Edits to an antibody Fv against a Rhipicephalus sanguineus protein

The target is the P2X purinoreceptor 7 intracellular domain-containing protein of Rhipicephalus sanguineus.

Target sequence: MRWCTCDHCVPSSNAEENVCCREIDEVVAKGNDDCITTHVDFPSVCLNPAVLEAAYYAFDELGVPIEGEIHKKYRFVAYRLFTKWIWRRLGRHNRVVLPACTVERIRREFPSASYVGFRHPPLED

Starting Fv, with heavy (HC) and light (LC) chains each numbered sequentially: VH: QVQLQQPGAELVKPGASVKLSCKASGYTFTDYISHWVKQRPGRGLEWIGRINPEYGIVAYNEKFKSKATLQVDKPSSTAYMQLSSLTSEDSAVYYCARSEGSYFGEIDYWGQGTTLTVSS VL: QAVVTQESALTTSPGETVTLTCRSSTGAVGVDYYANWVQEKPDHLFTGLIGGTSDRVPGVPARFSGSLIGDKAALTITGGQTEDEAIYFCALQGGLRYVFGGGTKLTVL

Computed backbone of the complex, before any changes:
């Protein structure tokens, strides 16, 4: 795959999902010269069920209900914790982007029979 | 008003180097990516590379990797492109342009271009 | 290295709809690339129109729209106007990198 230089991407039929972590400056600034999924803090932020469960209840109390089986709930939270880890604050011109490698690694940890997918947040004005 | 100001022309000799400037105003410089594009008559446009002023992270077209060096000066909100070992093939109009965000951003505003002439 | 191909010239009339296309020699737009569209008017006046294949730059008239037709990018001008006479460049973006097409000269008669 020409767009993937981190060696951890899985391609999608949607170009918007085919984003290498090495091509997102905010991610590169966090993880230097390697795939973000190999960053020492990635498992703690995205793959730890105790952390994800605690964060899930925080999202639930803020009125952001998450429906579905437990792995779907963990993936939902993991994607959001990843974005908060990389983009500590959102400027009006910043775009939150989930790298293909991040999505794959989280899906591998918390698998499901089918996925609805995660869409990148829309650009806020 | 968003503006990208470039000198109109530069005349240099073969073998020399030149540093082209692009002064940004009317927006927060570090919120946008600076791009550089080459235009020669009948040759269309060639993307040279981009730099993120916030982090100093660059990406180059492989064709230009040994020719161009991109830099920024945050205090003056100015992007720079240095071109080395100039030949007649480097004679062209060079534009700076901006896009928002490091990914999915639209290229919206362009400078008026600097006409570089390399002649003996 | 990808070659990005556009129609060299197209002619339209005021009020008509015209569609410009943009294709990569390698891969498919929408799968491997996003399309960006840029307008060049006389004296090197460049203006961005579309990014992310279909996202209109703020301030660009609604008559400009970006889309996919199969594996190609398309720029559609609905109800073209005389001031739309220009050269339109497609830039295909793969990751951080861009490849420009040769440009389409649109004449509005």
């Amino acid at each position: 795959m020409r767009w993937c230089t981190c060696d951890h991407c899985v391609p999608s039929s949607n170009a918007e999902e085919n984003v290498c972590c090495r091509e997102i400056d905010e991610v590169v600034a966090k993880g230097n010269d390697d795939c973000i999924t190999t960053h020492v803090d990635f498992p703690s932020v995205c793959l730890n069920p105790a952390v994800l469960e605690a964060a899930y209840y925080a999202f639930d109390e803020l009125g952001v209900p998450i429906e579905g089986e437990i792995h779907k709930k963990y993936r939902f939270v993991a994607y959001r914790l990843f974005t908060k880890w990389i983009w500590r604050r959102l400027g009006r011109h910043n775009r939150v982007v989930l790298p293909a490698c991040t999505v794959e690694r989280i899906r591998r940890e918390f698998p499901s029979a089918s996925y609805v997918g995660f869409r990148h947040p829309p650009l806020e004005d | 008003q968003v503006q990208l100001q470039q000198p109109g022309a530069e005349l240099v000799k073969p073998g020399a180097s030149v540093k082209l400037s692009c002064k940004a105003s009317g927006y927060t410089f570090t919120d946008y990516i600076s791009h550089w594009v080459k235009q020669r008559p009948g040759r269309g446009l060639e993307w040279i590379g981009r730099i993120n002023p916030e982090y100093g992270i660059v990406a180059y077209n492989e064709k230009f990797k040994s020719k161009a060096t991109l830099q920024v000066d945050k205090p003056s909100s100015t992007a720079y492109m240095q071109l080395s070992s100039l030949t007649s093939e480097d004679s062209a109009v060079y534009y700076c342009a901006r896009s928002e965000g490091s990914y999915f951003g639209e290229i919206d505003y362009w400078g008026q271009g600097t006409t570089l002439t390399v002649s003996s | 290295q990808a070659v990005v191909t556009q129609e060299s010239a197209l002619t339209t009339s005021p009020g008509e709809t015209v569609t410009l296309t943009c294709r990569s020699s390698t891969g498919a737009v929408g799968v491997d690339y996003y399309a960006n569209w840029v307008q060049e008017k006389p004296d090197h006046l460049f203006t961005g129109l579309i990014g992310g294949t279909s996202d209109r730059v703020p301030g660009v008239p609604a008559r400009f729209s970006g889309s996919l037709i199969g594996d190609k990018a398309a720029l559609t001008i609905t109800g073209g106007q005389t001031e739309d006479e220009a050269i339109y460049f497609c830039a295909l973006q793969g990751g951080l990198r861009y490849v420009f097409g040769g440009g389409t000269k649109l004449t509005v008669l």

All structures and effects on binding come from computational prediction, not measurement.

1. The first design makes LC Tyr34→Arg in CDR-L1 and LC Gly95→Asn in CDR-L3. The tyrosine rests against target Ala15 and hydrogen-bonds to its backbone, while the glycine grazes target Glu23. As a result of these edits, predicted affinity increases, and this design replaces the starting Fv as the reference. The arginine bonds to the backbone of target Asn18 and forms a salt bridge with Glu23, which also bonds to the asparagine's backbone. Engaging this carboxylate probably helps, though neither edit is tested alone.

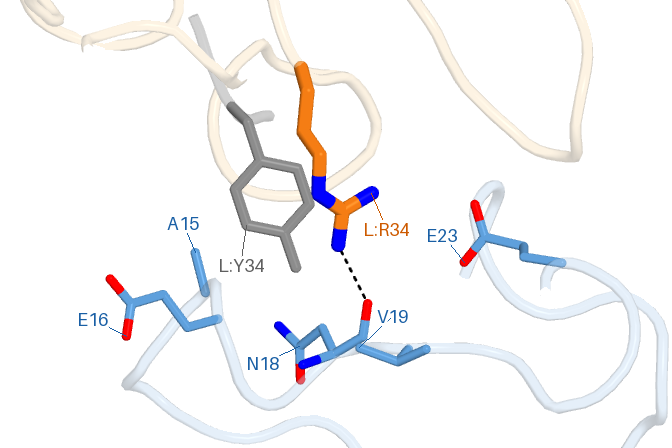
LC Tyr34→Arg, with the old side chain gray, the new one orange, and target residues including Ala15, Asn18 and Glu23 blue. Dashes in these pictures mark polar contacts in a single prediction; only those that persist from model to model count as bonds in the text.

2. HC Ser34→Met, HC Tyr103→Pro, HC Glu106→Arg and LC Val31→Thr come together. The CDR-H3 tyrosine covers target Val19, Glu23 and Val97, the valine brushes target Trp3, and the others lack steady contacts. Predicted binding improves, making this the reference. The proline keeps both valine contacts, and the threonine meets target Ser13 and bonds through its backbone to Asn18. The methionine stays unengaged, and the arginine sits near the like-charged target Arg95. A stiffer CDR-H3 or better-seated CDR-L1 may outweigh that repulsion.

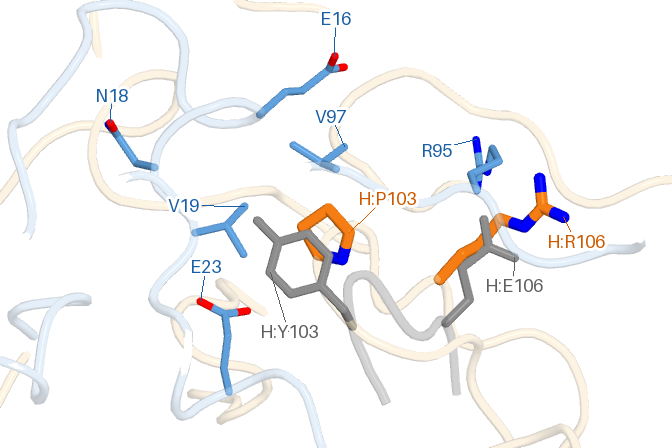
HC Tyr103→Pro and HC Glu106→Arg, with target Val19, Glu23, Arg95 and Val97.

3. LC Gly94→Phe puts a ring at a CDR-L3 position without steady target contact. Modelled target engagement is comparable to that of the reference, which stands. The ring only skims target Arg2, probably burying too little surface to matter.

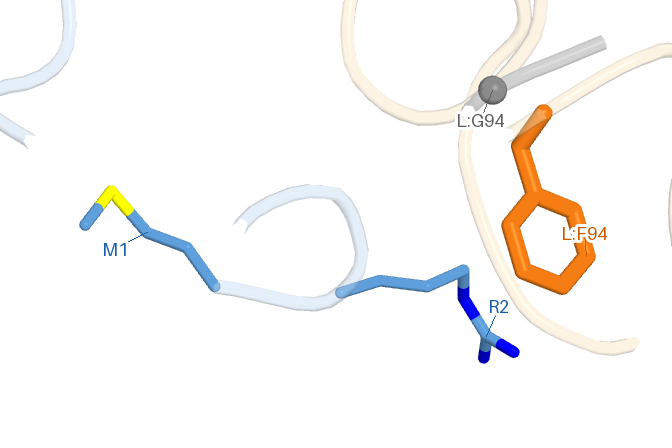
LC Gly94→Phe, with target Met1 and Arg2.

4. LC Thr31→Val reverts the residue that touches target Ser13 and bonds to Asn18. Carrying this edit, the binder is essentially unchanged in predicted binding, and the reference keeps threonine. Valine makes both contacts, presumably because it is similar in shape and the hydrogen bond uses its backbone.

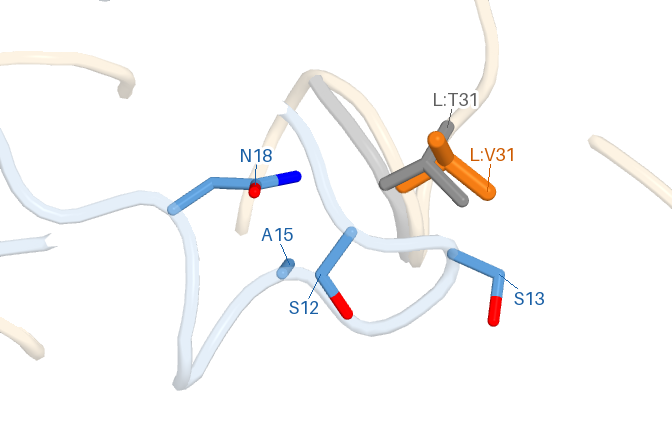
LC Thr31→Val, with target Ser13, Ala15 and Asn18.

5. This design combines HC Arg50→Leu, HC Ile57→Thr, LC Gly30→Ile and LC Asp32→Asn. In CDR-H2, the arginine forms a salt bridge with target Asp25, and the isoleucine lies against Asp25 and Val28. In CDR-L1, the glycine shares a backbone hydrogen bond with target Ala15, and the aspartate grazes target Trp3. Predicted affinity falls sharply, and the edits are dropped. No reliable bound arrangement emerges. Removing the countercharge to target Asp25 is a plausible cause, but any of the four edits could contribute.

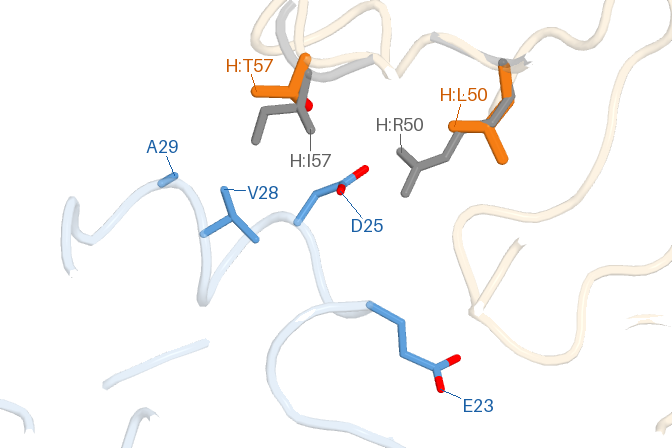
HC Ile57→Thr and HC Arg50→Leu laid onto the reference pose, with target Asp25, Val28 and Ala29.

6. HC Ser102→Lys in CDR-H3 accompanies LC Gly30→Ser. The old residues hydrogen-bond to target Glu23 and Ala15, respectively. Computed binding is largely unaffected, so the reference stays. The lysine finds no steady partner, and the new serine hardly reaches Ala15. Contacts gained elsewhere, with target Ala29, Val19 and Arg2, may offset the losses.

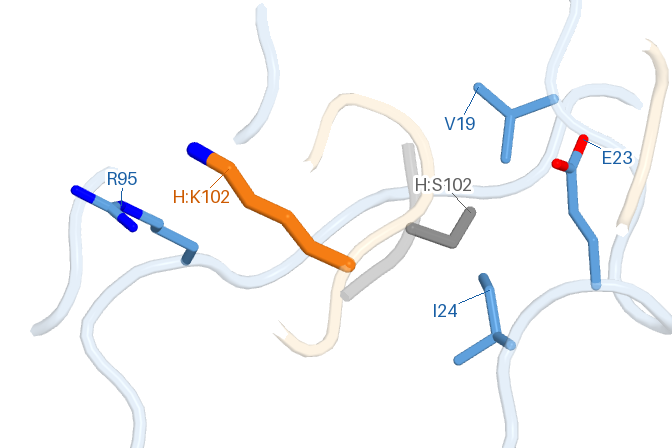
HC Ser102→Lys, with target Val19, Glu23, Ile24 and Arg95.

7. HC Arg50→Tyr replaces the salt-bridge partner of target Asp25, and LC Gly94→Ile enlarges an unengaged residue. Predicted engagement is reduced relative to the reference, and neither edit is kept. The tyrosine hydrogen-bonds to Asp25, while the isoleucine leans on target Arg2 and Trp3. Since LC position 94 tolerates phenylalanine, the likelier cost is trading an ion pair for a neutral donor.

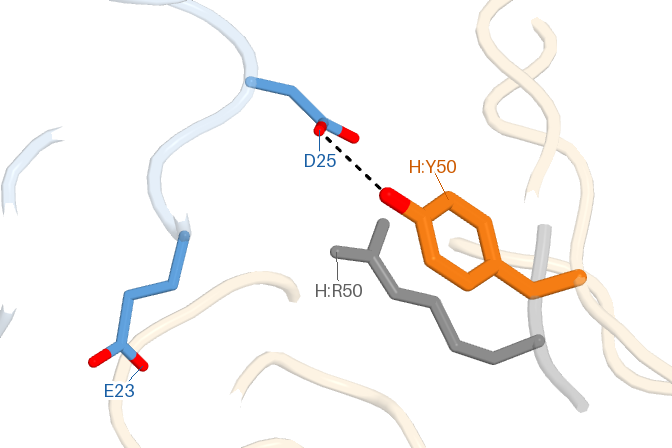
HC Arg50→Tyr, with target Glu23 and Asp25.

8. The edits are HC Phe104→Asp, LC Thr26→Val, LC Leu96→Lys and LC Arg97→Ile. The CDR-H3 phenylalanine lies against target Arg95 and Val97, the CDR-L3 leucine brushes target Glu23, and the others have no lasting contact. Carrying all four, the binder is expected to bind about as well as the reference, which remains. The lysine forms a salt bridge with target Asp25 and bonds to the Arg22 backbone, the valine meets target Arg2, and the isoleucine stays unengaged. The new aspartate brings like charge near Asp25, so gains and losses may cancel.

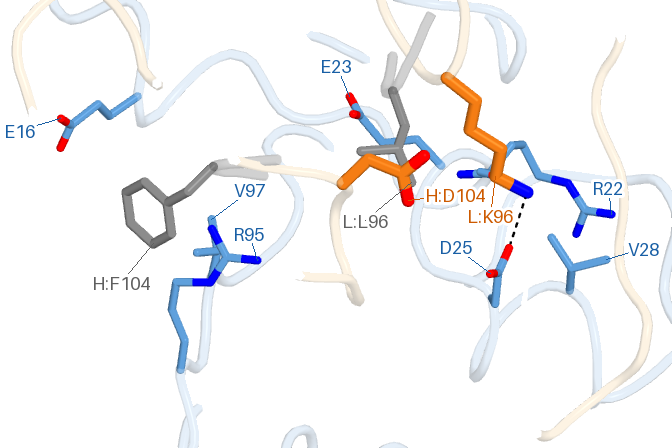
LC Leu96→Lys and HC Phe104→Asp, with target Arg22, Glu23, Asp25, Arg95 and Val97.

9. LC Gly30→Tyr alters the residue whose backbone pairs with that of target Ala15. Predicted affinity holds, and the reference is retained. The tyrosine merely grazes Ala15, suggesting, as in design 6, that the backbone bond is dispensable.

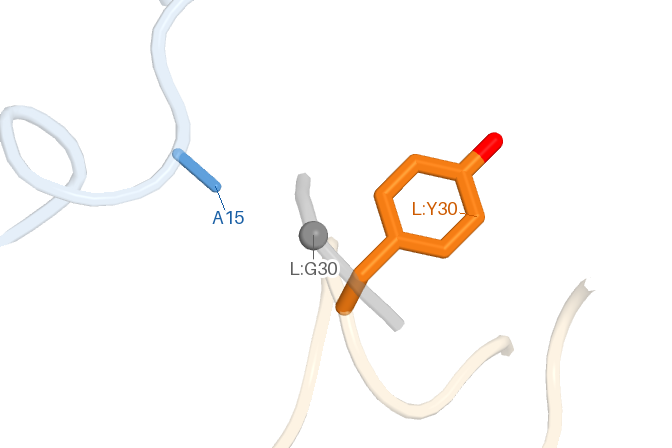
LC Gly30→Tyr, with target Ala15.

10. HC Asn52→Phe changes a CDR-H2 residue that nestles against target Asp25 and hydrogen-bonds to it. Modelled binding suffers severely, and the edit is discarded. The binder can no longer be placed with confidence. A phenyl ring cannot donate the amide's hydrogen bond and probably crowds the carboxylate.

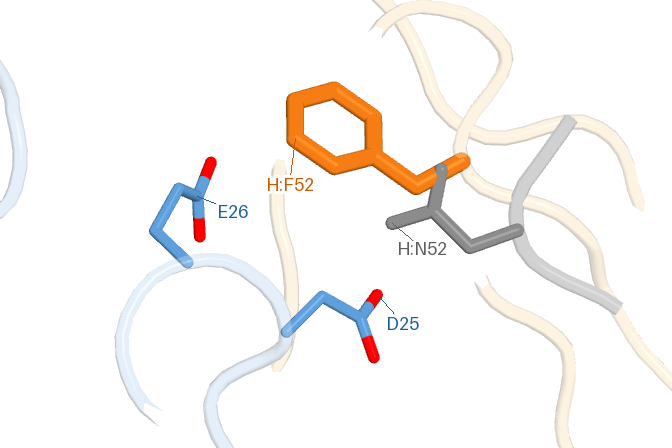
HC Asn52→Phe, with target Asp25 and Glu26.

11. HC Tyr55→Arg is paired with LC Asp32→Glu. The CDR-H2 tyrosine spans target Asp25, Glu26 and Ala29, and the aspartate skims target Trp3. Computed engagement falls below that of the reference, which stands. The arginine touches the same three residues, and the glutamate bonds to the backbone of target Arg2. These contacts do not explain the loss, although a rigid ring may suit this helical surface better than a flexible cation.

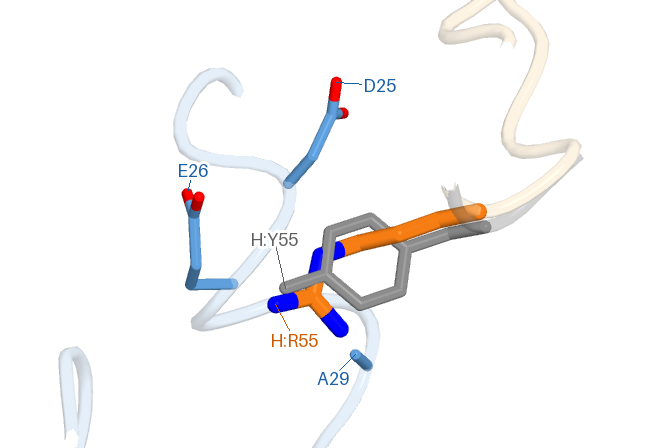
HC Tyr55→Arg, with target Asp25, Glu26 and Ala29.

12. LC Arg97→Val changes a CDR-L3 residue with no steady target contact. Carrying this edit, the binder is improved in predicted binding and becomes the reference. The valine is likewise unengaged, but HC Asp31 and HC Tyr32 now meet target His93, and HC Ile57 reaches target Ala29, while some other contacts lapse. The effect appears indirect, perhaps a shift in how the Fv sits. The similar isoleucine of design 8 comes with no net gain, but three other edits obscure its effect.

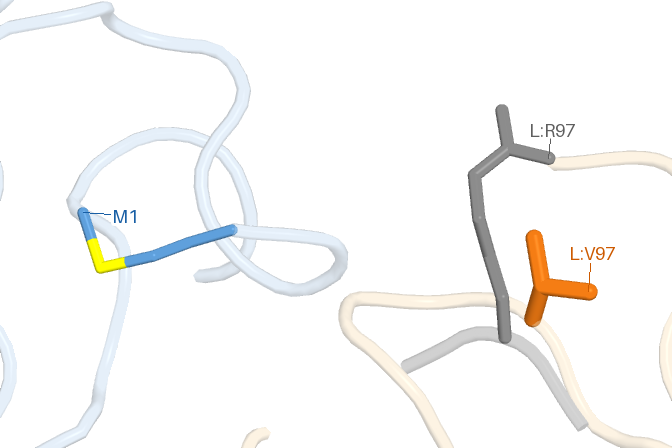
LC Arg97→Val, with target Met1.

13. HC Arg50→Glu reverses the charge paired with target Asp25, and LC Thr26→Gln changes a CDR-L1 residue whose backbone now bonds to target Arg2. As a result, predicted affinity decreases, and both edits are dropped. The glutamine touches and hydrogen-bonds to Arg2, but the glutamate sets one carboxylate beside another. Repulsion in place of the salt bridge is the likely cause.

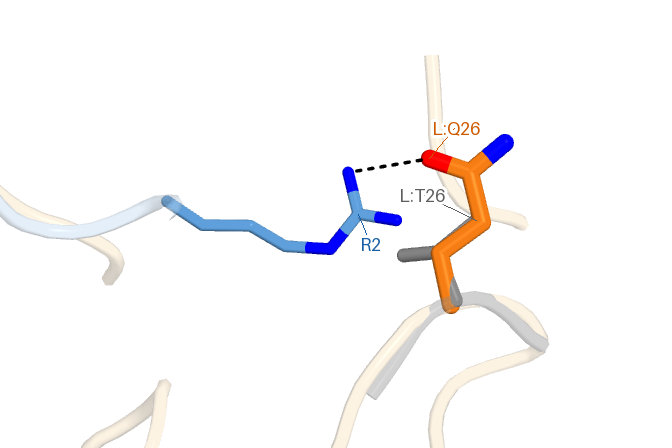
LC Thr26→Gln, with target Arg2.

14. LC Thr26→Ala trims that same neighbor of target Arg2. Predicted binding is about the same, and the reference keeps threonine. Alanine preserves the backbone hydrogen bond, so the threonine side chain seems to add little.

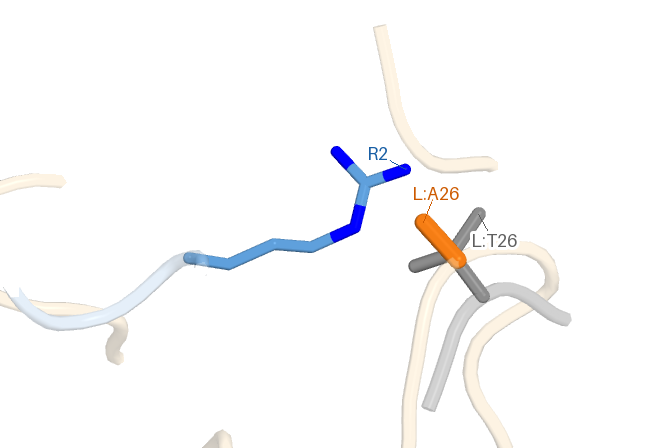
LC Thr26→Ala, with target Arg2.

15. HC Arg50→Tyr appears with LC Thr31→Ile. The arginine pairs with target Asp25, and the threonine's backbone bonds to target Asn18. Modelled engagement is greatly reduced relative to the reference, and neither edit is kept. The tyrosine again offers Asp25 a hydrogen bond without a charge, while the isoleucine loses Asn18 and only brushes target Trp3 and Ala15. Disturbing both sites may explain the steeper fall than in design 7, though the references differ.

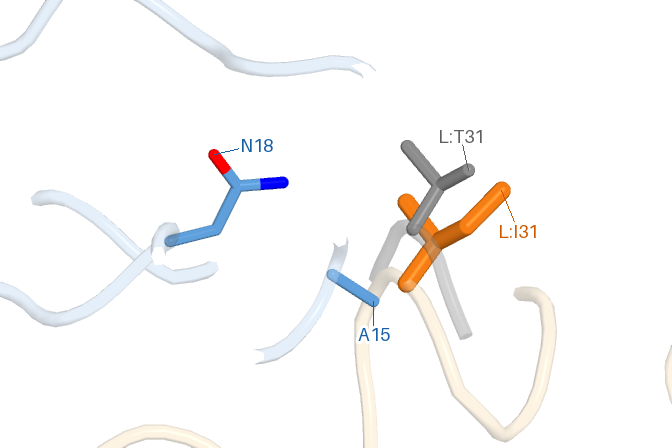
LC Thr31→Ile, with target Ala15 and Asn18.

The best design overall is design 12: VH: QVQLQQPGAELVKPGASVKLSCKASGYTFTDYIMHWVKQRPGRGLEWIGRINPEYGIVAYNEKFKSKATLQVDKPSSTAYMQLSSLTSEDSAVYYCARSEGSPFGRIDYWGQGTTLTVSS VL: QAVVTQESALTTSPGETVTLTCRSSTGAVGTDYRANWVQEKPDHLFTGLIGGTSDRVPGVPARFSGSLIGDKAALTITGGQTEDEAIYFCALQGNLVYVFGGGTKLTVL

It carries HC Ser34→Met, Tyr103→Pro and Glu106→Arg, with LC Val31→Thr, Tyr34→Arg, Gly95→Asn and Arg97→Val. It is predicted to bind far better than the starting Fv, with moderate confidence in the modelled interface.

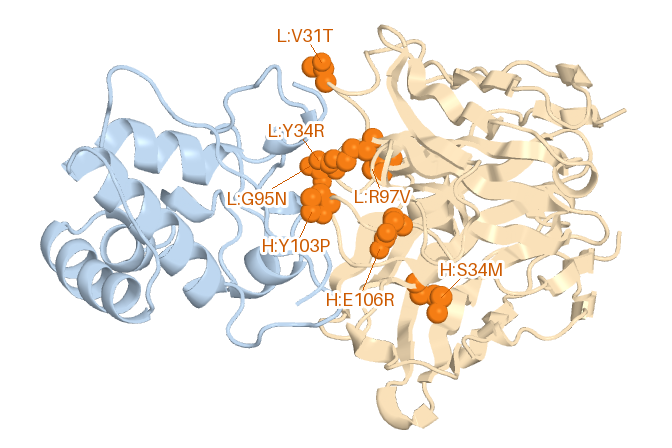
The final complex, with the target pale blue, the binder pale orange, and side chains that differ from the start as orange spheres.

The predictions favor a binder that surrounds target Asp25 with CDR-H2: a positive arginine at HC 50, a small hydrogen-bonding amide at HC 52, and probably an aromatic ring at HC 55, with HC Ile57 alongside. Every design altering this group fares worse, although only HC Asn52 is changed alone. They also favor the pair LC Arg34 and LC Asn95 at target Glu23. Nonpolar HC Pro103 and HC Phe104 cover the patch around target Val19, and valine is preferred to arginine at LC 97, outside the direct contacts.

LC 26, 30 and 94 are more permissive, and LC 31 accepts threonine or valine, with isoleucine in doubt. The changes to avoid, on these predictions, are a neutral or acidic residue at HC 50 and a bulky hydrophobe at HC 52. Extra contacts near the target's N-terminus do not make up for disturbing the residues around its Asp25.